# Shaping a minibinder against bacteriohemerythrin

The surface this binder covers is mostly helical, a mix of greasy side chains and polar or charged ones. It belongs to bacteriohemerythrin from a Pseudomonadota bacterium, and the 79-residue minibinder lays two helices across it.

Target sequence: MKWKEEFQHGIIWQDFQHKQLVGNINALISSVTTGNIDEKTFRKTARFVVEYCNTHFKIEEAYMKSHGYPRTNAHVAQHNEFIKELNMLLHEDSADYSEKSSVLLNNLLKLFAEHILTTDKYFAQFLIKHKLV

Starting binder: QEEEDDDEFERAMREMRRELRKLFRKLRRALRRLRRARASGSSSSSEVEEVVAKILDVVADIFDVIFEHWDAFDALLAQ

In silico complex, binder last:
């Protein structure tokens, strides 16, 4: 999967973090399809995803609350559902990193397709339209 | 106008998610098949290669659905 400029929402920090996510999705696809999966590879991607949640989601939520974004509750609910799924995966007592990596890949692709390219795009346009960036 | 654009965006998003649900089911099945093929010990490299090609095809299809809707989302949000 390659980053396309069309994926940009026009918010510099948001676009940078989305581009980093695409890079990690591509690395995970390669690991899963080649079978080069181990604990180190899984944990590297998992660490990125945890940092993504702690920075990207929190920055967005702070902007939403500060500016009265009408869809704040719906947007935050999507963040919370992803965090719940991530925590379940990371706390699973299993050393089956092949299965864990497949679950993570599915969840990241869903996040990108169903949240980042749609819901985050709507939020970015709200900020631009109201000159909040 | 802004409320009307929001309703159209929501409808377009639901349509895209409907198409994506089918593809994500295919992806999960293909990923499971790949893990089974590698674990069987009697797996042929031909079966593993076939399933990898399927996974990549499904991922490409997911992005094709996104791209089909991307320009529509831009147009709706730019109004």
């Amino acid at each position: 999967m390659k980053w396309k400029e069309e994926f940009q929402h026009g918010i510099i920090w948001q676009d940078f973090q989305h581009k980093q996510l695409v890079g990690n999705i591509n690395a995970l696809i390669s690991s899963v399809t080649t079978g080069n999966i181990d604990e180190k590879t899984f944990r590297k991607t998992a660490r990125f995803v945890v940092e993504y949640c702690n920075t990207h989601f929190k920055i967005e939520e702070a902007y939403m609350k500060s500016h009265g974004y009408p869809r704040t509750n719906a947007h935050v609910a999507q963040h919370n559902e992803f965090i719940k799924e991530l925590n379940m995966l990371l706390h699973e007592d299993s050393a089956d990193y092949s299965e864990k990596s497949s679950v993570l890949l599915n969840n990241l692709l869903k996040l990108f397709a169903e949240h980042i390219l749609t819901t985050d795009k709507y939020f970015a346009q709200f900020l631009i339209k109201h000159k909040l960036v | 106008q802004e409320e009307e654009d929001d309703d159209e965006f929501e409808r377009a998003m639901r349509e895209m998610r409907r198409e994506l649900r089918k593809l994500f089911r295919k992806l999960r099945r293909a990923l499971r098949r790949l893990r089974r093929a590698r674990a069987s010990g009697s797996s042929s490299s031909s079966e593993v290669e076939e399933v990898v090609a399927k996974i990549l095809d499904v991922v490409a299809d997911i992005f094709d659905v996104i791209f089909e809707h991307w320009d529509a989302f831009d147009a709706l949000l730019a109004q």

All structures here are computed, and every outcome is a prediction drawn from them rather than a measurement. Each step mutates the best design so far and is compared with it.

## Step 1: L20->F

Problem: L20, in the binder's first helix, only grazes the target's A113 and E114. Is L20->F predicted to be a favourable change for binding?

Solution: Neutral, neither favourable nor harmful, and L20 stays. The ring packs against both residues, while binder R35 loses a hydrogen bond to target S102. Extra contact need not bring a net gain.

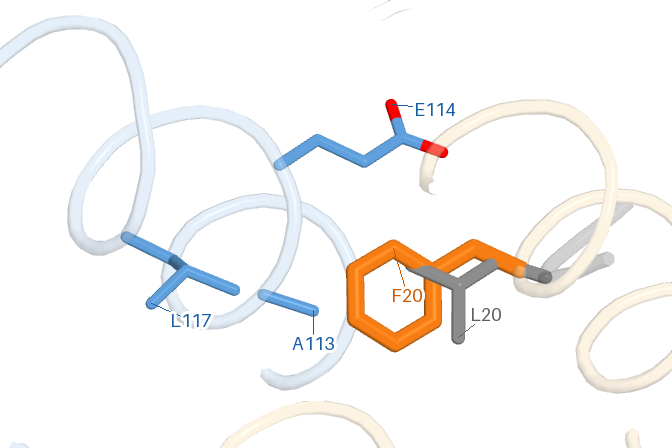
L20->F beside target A113, E114 and L117, with the old side chain gray, the new one orange and target residues blue. Throughout, dashed lines are the polar contacts of just the one model drawn; the description keeps to bonds found in a majority of the models.

## Step 2: F9->W

Problem: F9, in the binder's first helix, rests on the target's T118 and Y122. Does F9->W reduce the predicted affinity?

Solution: No, it raises it, and W9 is carried forward. Tryptophan has the same two partners, so its broader ring probably covers them more fully.

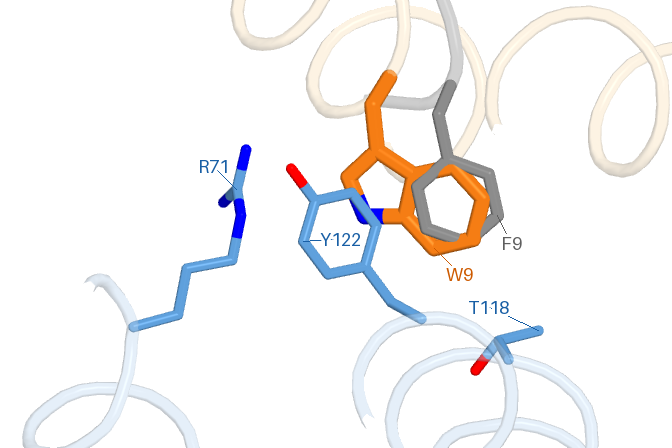
F9->W with target R71, T118 and Y122.

## Step 3: M13->R

Problem: One turn along, binder M13 lies against target T118. Predict the effect of M13->R on complex formation.

Solution: Complex formation is predicted to be favoured, and R13 is kept. Arginine still packs on T118 and adds hydrogen bonds to target Q78, T118, T119 and the E114 backbone. Binder R17 trades its bond to that backbone for a salt bridge with E114. The likely lesson is that this polar patch suits a long side chain with several hydrogen-bond donors.

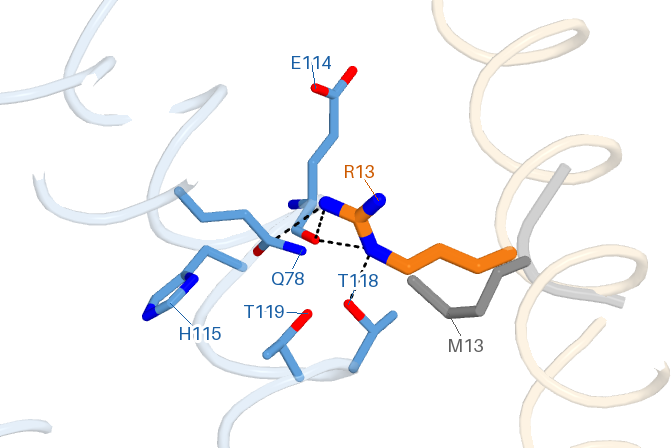
M13->R among target Q78, E114, H115, T118 and T119.

## Step 4: E10->Q and L27->F

Problem: In the first helix, binder E10 forms a salt bridge with target R71, and L27 just brushes target N106 and L109. Do E10->Q and L27->F together leave predicted binding better or worse?

Solution: Worse, so the pair is dropped. Q10 hardly reaches R71, while F27 packs on target L105, N106 and L109. Losing the charge pair is a plausible cause, though this step alone cannot separate the mutations.

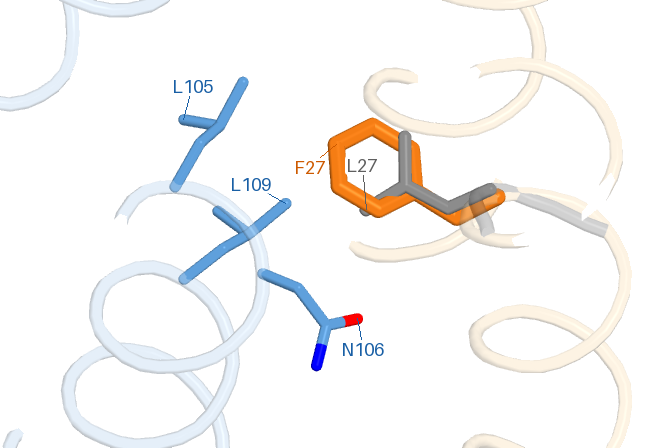
L27->F against target L105, N106 and L109.

## Step 5: R35->H

Problem: R35, late in the binder's first helix, lies on target S98 and E99. How does R35->H alter the modelled interaction?

Solution: The interaction is diminished, and R35 stays. Histidine hydrogen-bonds to target D96 and S98 and still touches E99. It is shorter and mostly uncharged, however, so it probably suits this acidic patch less well.

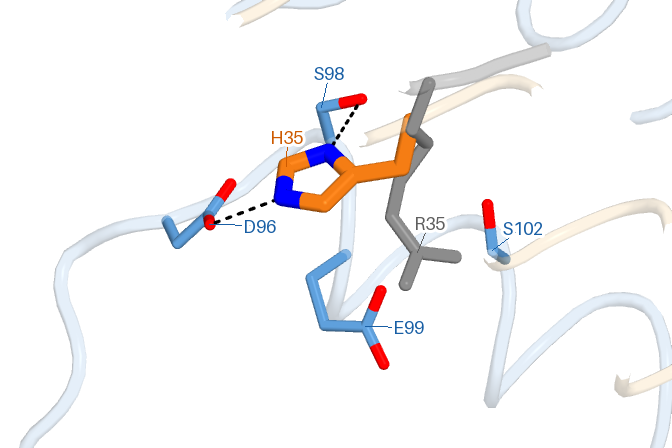
R35->H near target D96, S98, E99 and S102.

## Step 6: F24->R and L27->M

Problem: Midway along the first helix, binder F24 packs on target L109 and K110, and L27 skims N106 and L109. Are F24->R and L27->M predicted to be favourable?

Solution: No, strongly unfavourable, and neither is kept. R24 touches K110 and forms a salt bridge with target E114 but leaves L109, which M27 scarcely reaches. Binder R13 also loses its bonds to target Q78 and T119. Stripping hydrophobic cover from L109 may be the cost, but neither mutation is tested alone.

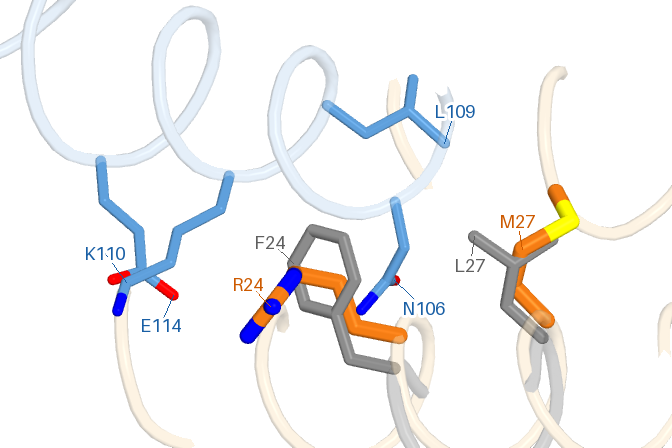
F24->R and L27->M with target N106, L109, K110 and E114.

## Step 7: R17->P

Problem: R17, in the binder's first helix, packs against target E114 and forms a salt bridge with it. Does R17->P reduce the predicted affinity?

Solution: Yes, it reduces it greatly, and R17 stays. The variant cannot be placed reliably on the target, so its contacts are unknown. Proline removes the charge and lacks the backbone hydrogen that a helix uses, and either could matter.

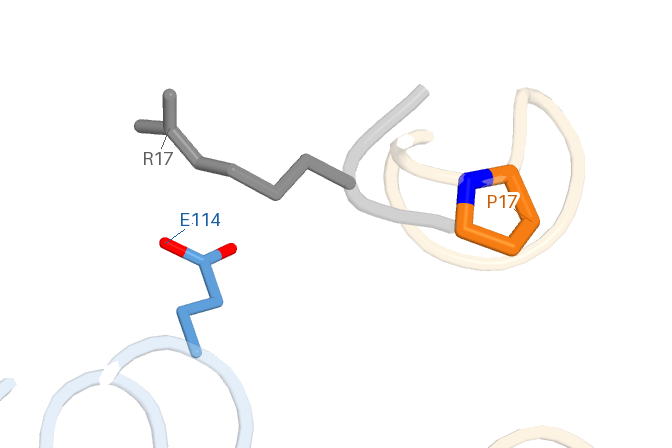
R17->P near target E114, with the variant laid onto the earlier design's pose.

## Step 8: R13->S and L56->P

Problem: Binder R13 hydrogen-bonds to target Q78, T118, T119 and the E114 backbone, while L56, in the second helix, grazes target I29. Predict the effect of R13->S with L56->P on complex formation.

Solution: Complex formation is predicted to be strongly disfavoured, and both are discarded. Neither new residue holds a lasting contact with the target. Serine is probably too short for arginine's network, and proline may distort the second helix, but their shares cannot be separated.

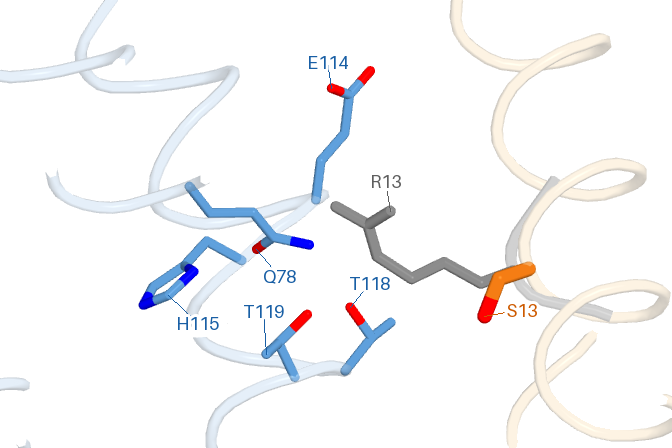
R13->S with target Q78, E114, H115, T118 and T119.

## Step 9: E10->L

Problem: Return to binder E10 and its salt bridge with target R71. Does E10->L leave predicted binding better or worse?

Solution: Worse, so E10 stays. Leucine makes only glancing contact with R71, as glutamine did. Both replacements are uncharged, which suggests that the negative charge is what counts here.

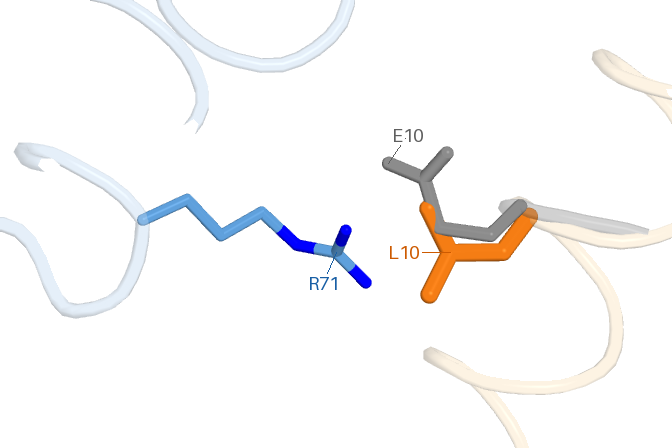
E10->L beside target R71.

## Step 10: E2->Q

Problem: E2, at the start of the binder's first helix, only brushes target P70. How does E2->Q alter the modelled interaction?

Solution: It leaves the interaction essentially unaltered and is not adopted. Q2 gains a hydrogen bond to target Y122, but such a bond at an exposed helix end may be worth little more than one to water.

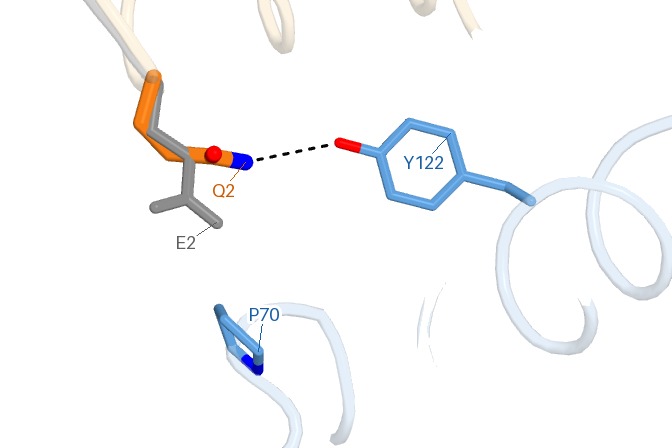
E2->Q with target P70 and Y122.

## Step 11: L27->F

Problem: Binder L27 still makes only light contact with target N106 and L109. Is L27->F on its own predicted to be favourable?

Solution: Neutral, and L27 stays. The ring again packs on target L105, N106 and L109, and the contacts do not explain why this brings no gain. The result does point to E10->Q as the likely liability in step 4.

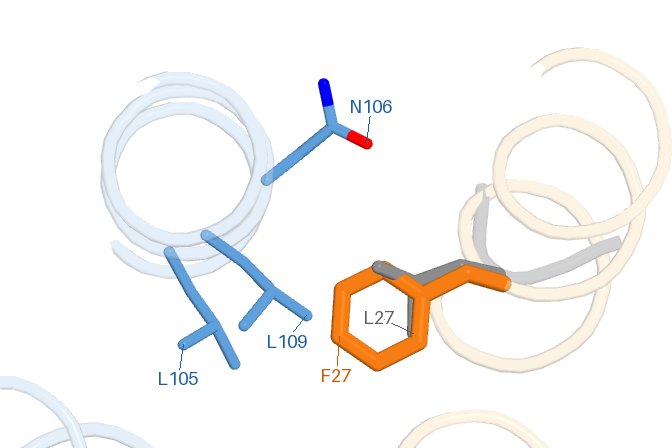
L27->F beside target L105, N106 and L109.

## Step 12: I66->V and L77->M

Problem: In the second helix, binder I66 sits on target A113 and L117, and L77 on target K121, Y122 and Q125. Do I66->V and L77->M reduce the predicted affinity?

Solution: No, they raise it, and both are carried forward. Each keeps its partners. Binder F63 gains packing on target L109 and A113 while leaving F7, and binder D6 loses a hydrogen bond to target Y122. A smaller valine and a flexible methionine may let the helix settle more closely, but neither can be credited alone.

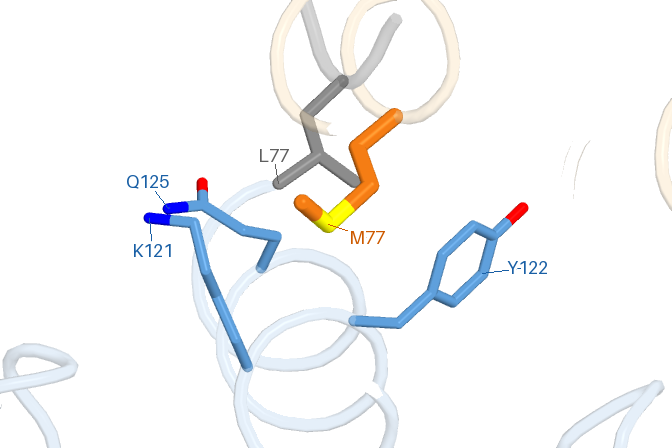
L77->M against target K121, Y122 and Q125.

## Step 13: F63->L

Problem: F63, in the binder's second helix, touches target M1, L109, F112, A113 and L117. Predict the effect of F63->L on complex formation.

Solution: It is predicted to leave complex formation about unaffected, and F63 stays. Leucine retains only M1 and F112, and binder R13 loses its bond to target T118. The contacts leave this tolerance unexplained.

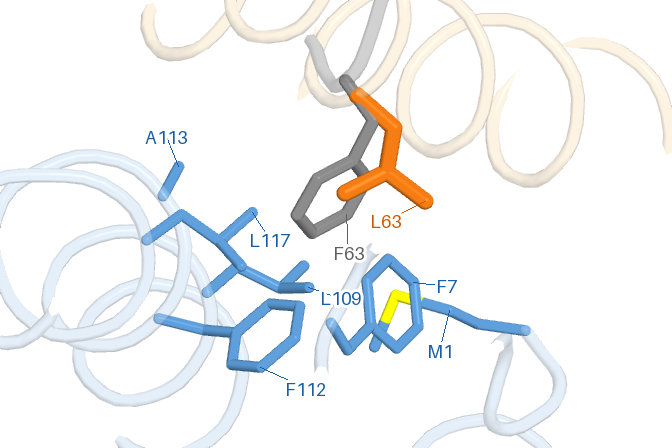
F63->L among target M1, F7, L109, F112, A113 and L117.

## Step 14: V48->I

Problem: V48, early in the binder's second helix, has no consistent contact with the target. Does V48->I leave predicted binding better or worse?

Solution: Neither; predicted binding looks about equal, and V48 stays. Isoleucine makes no stable contact either, so its extra carbon probably has little to offer. Elsewhere, binder D6 loses its salt bridge to target R71 without evident cost.

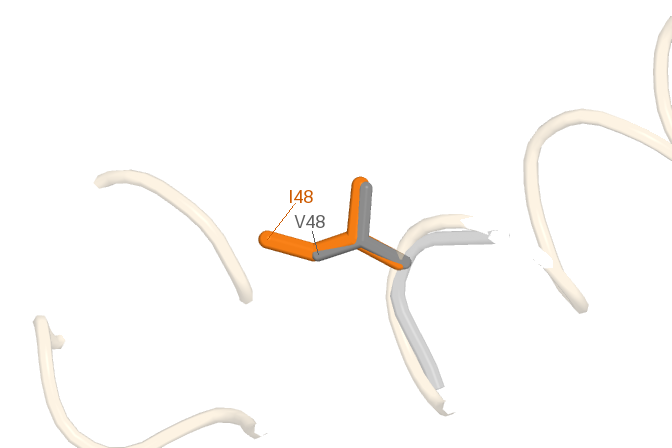
V48->I, with no target residue close enough to draw.

## Step 15: V52->I and V59->I

Problem: In the second helix, binder V52 rests on target T33 and V59 on target L109. How do V52->I and V59->I alter the modelled interaction?

Solution: They leave it much the same, and both valines stay. The old contacts persist and I59 also reaches target I29, but binder L34 comes off target V32. Gain and loss may cancel.

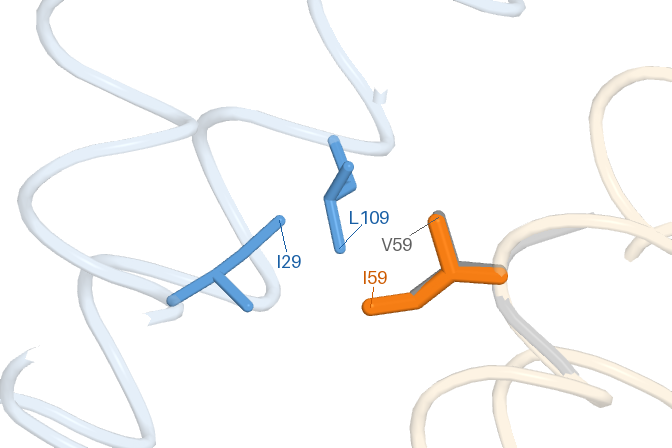
V59->I with target I29 and L109.

## Step 16: L27->F and V59->I

Problem: From different helices, binder L27 grazes target N106 and L109, and V59 packs on L109. Are L27->F and V59->I together predicted to be favourable?

Solution: Neutral, so the pair is not kept. F27 covers target L105, N106 and L109, and I59 adds I29. Binder R35 gains salt bridges to target D96 and E99, while binder D6 and W9 lose contact with target R71. More bulk around L109 seems to be accommodated without reward.

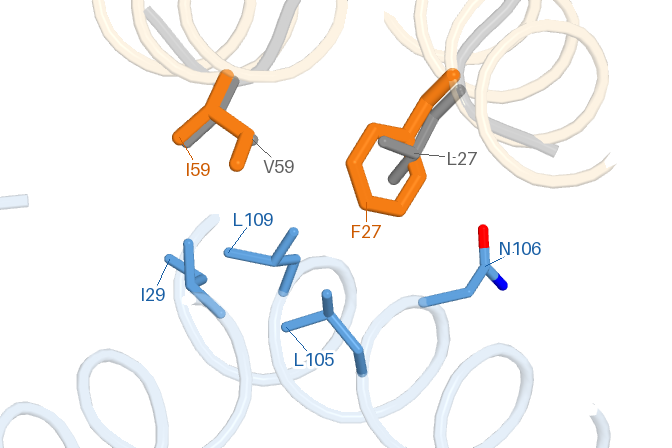
L27->F and V59->I with target I29, L105, N106 and L109.

## Step 17: L23->P

Problem: L23, in the middle of the binder's first helix, has no lasting contact with the target. Does L23->P reduce the predicted affinity?

Solution: No, it leaves it about as is, and L23 stays. P23 likewise stays clear of the target, while binder R17 comes near the like charge of target K110. Proline usually strains a helix, so this tolerance says little about how well the binder would fold.

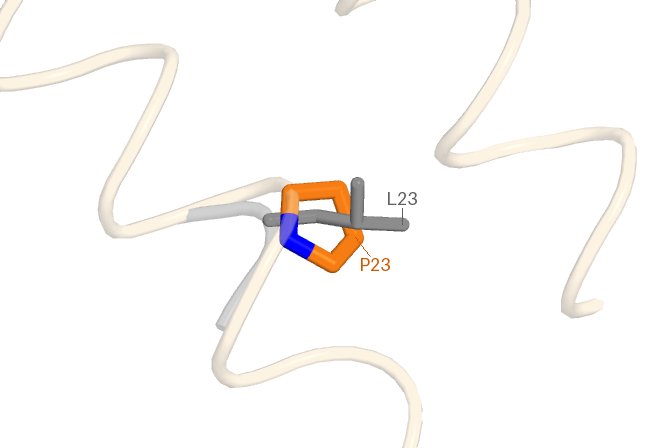
L23->P, with no target residue near enough to show.

## The resulting design

The best design overall comes from step 12 and carries F9->W, M13->R, I66->V and L77->M. Its interface is modelled with confidence, and it is predicted to bind far better than the start.

Final binder: QEEEDDDEWERARREMRRELRKLFRKLRRALRRLRRARASGSSSSSEVEEVVAKILDVVADIFDVVFEHWDAFDALMAQ

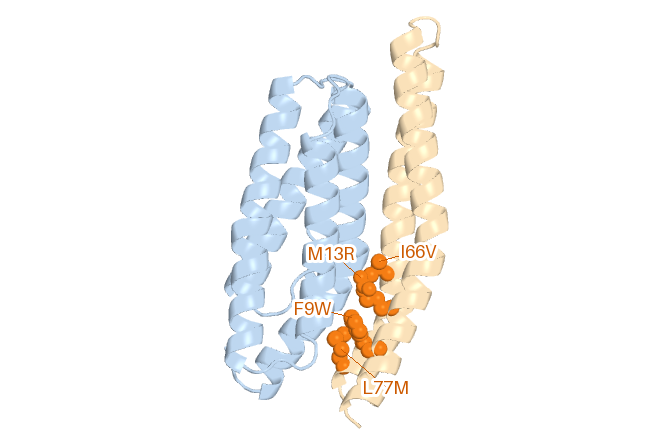
The final complex, with the target pale blue, the binder pale orange and the side chains that differ from the start as orange spheres.

## What this target wants

On the binder's first helix, the predictions favour a broad aromatic at position 9 over target T118 and Y122, and an arginine at 13 bonding to target Q78, T118 and T119. They also favour complementary charges: binder E10 opposite target R71, R17 opposite E114, and R35 beside the acidic patch at E99.

The favoured design covers target L109, F112, A113 and L117 with hydrophobic binder residues at 24, 59, 63 and 66, although leucine serves about as well as phenylalanine at 63. V66 and M77 are favoured as a pair. Binder W70 and D74 meet target K121, but their importance is untested.

The predictions argue against neutralising position 10, or placing histidine at 35 or proline at 17. They also disfavour arginine at 24 combined with methionine at 27, and serine at 13 combined with proline at 56. The larger side chains tried at 20, 27, 48, 52 and 59 bring no predicted gain, so added bulk alone is a poor guide on this surface.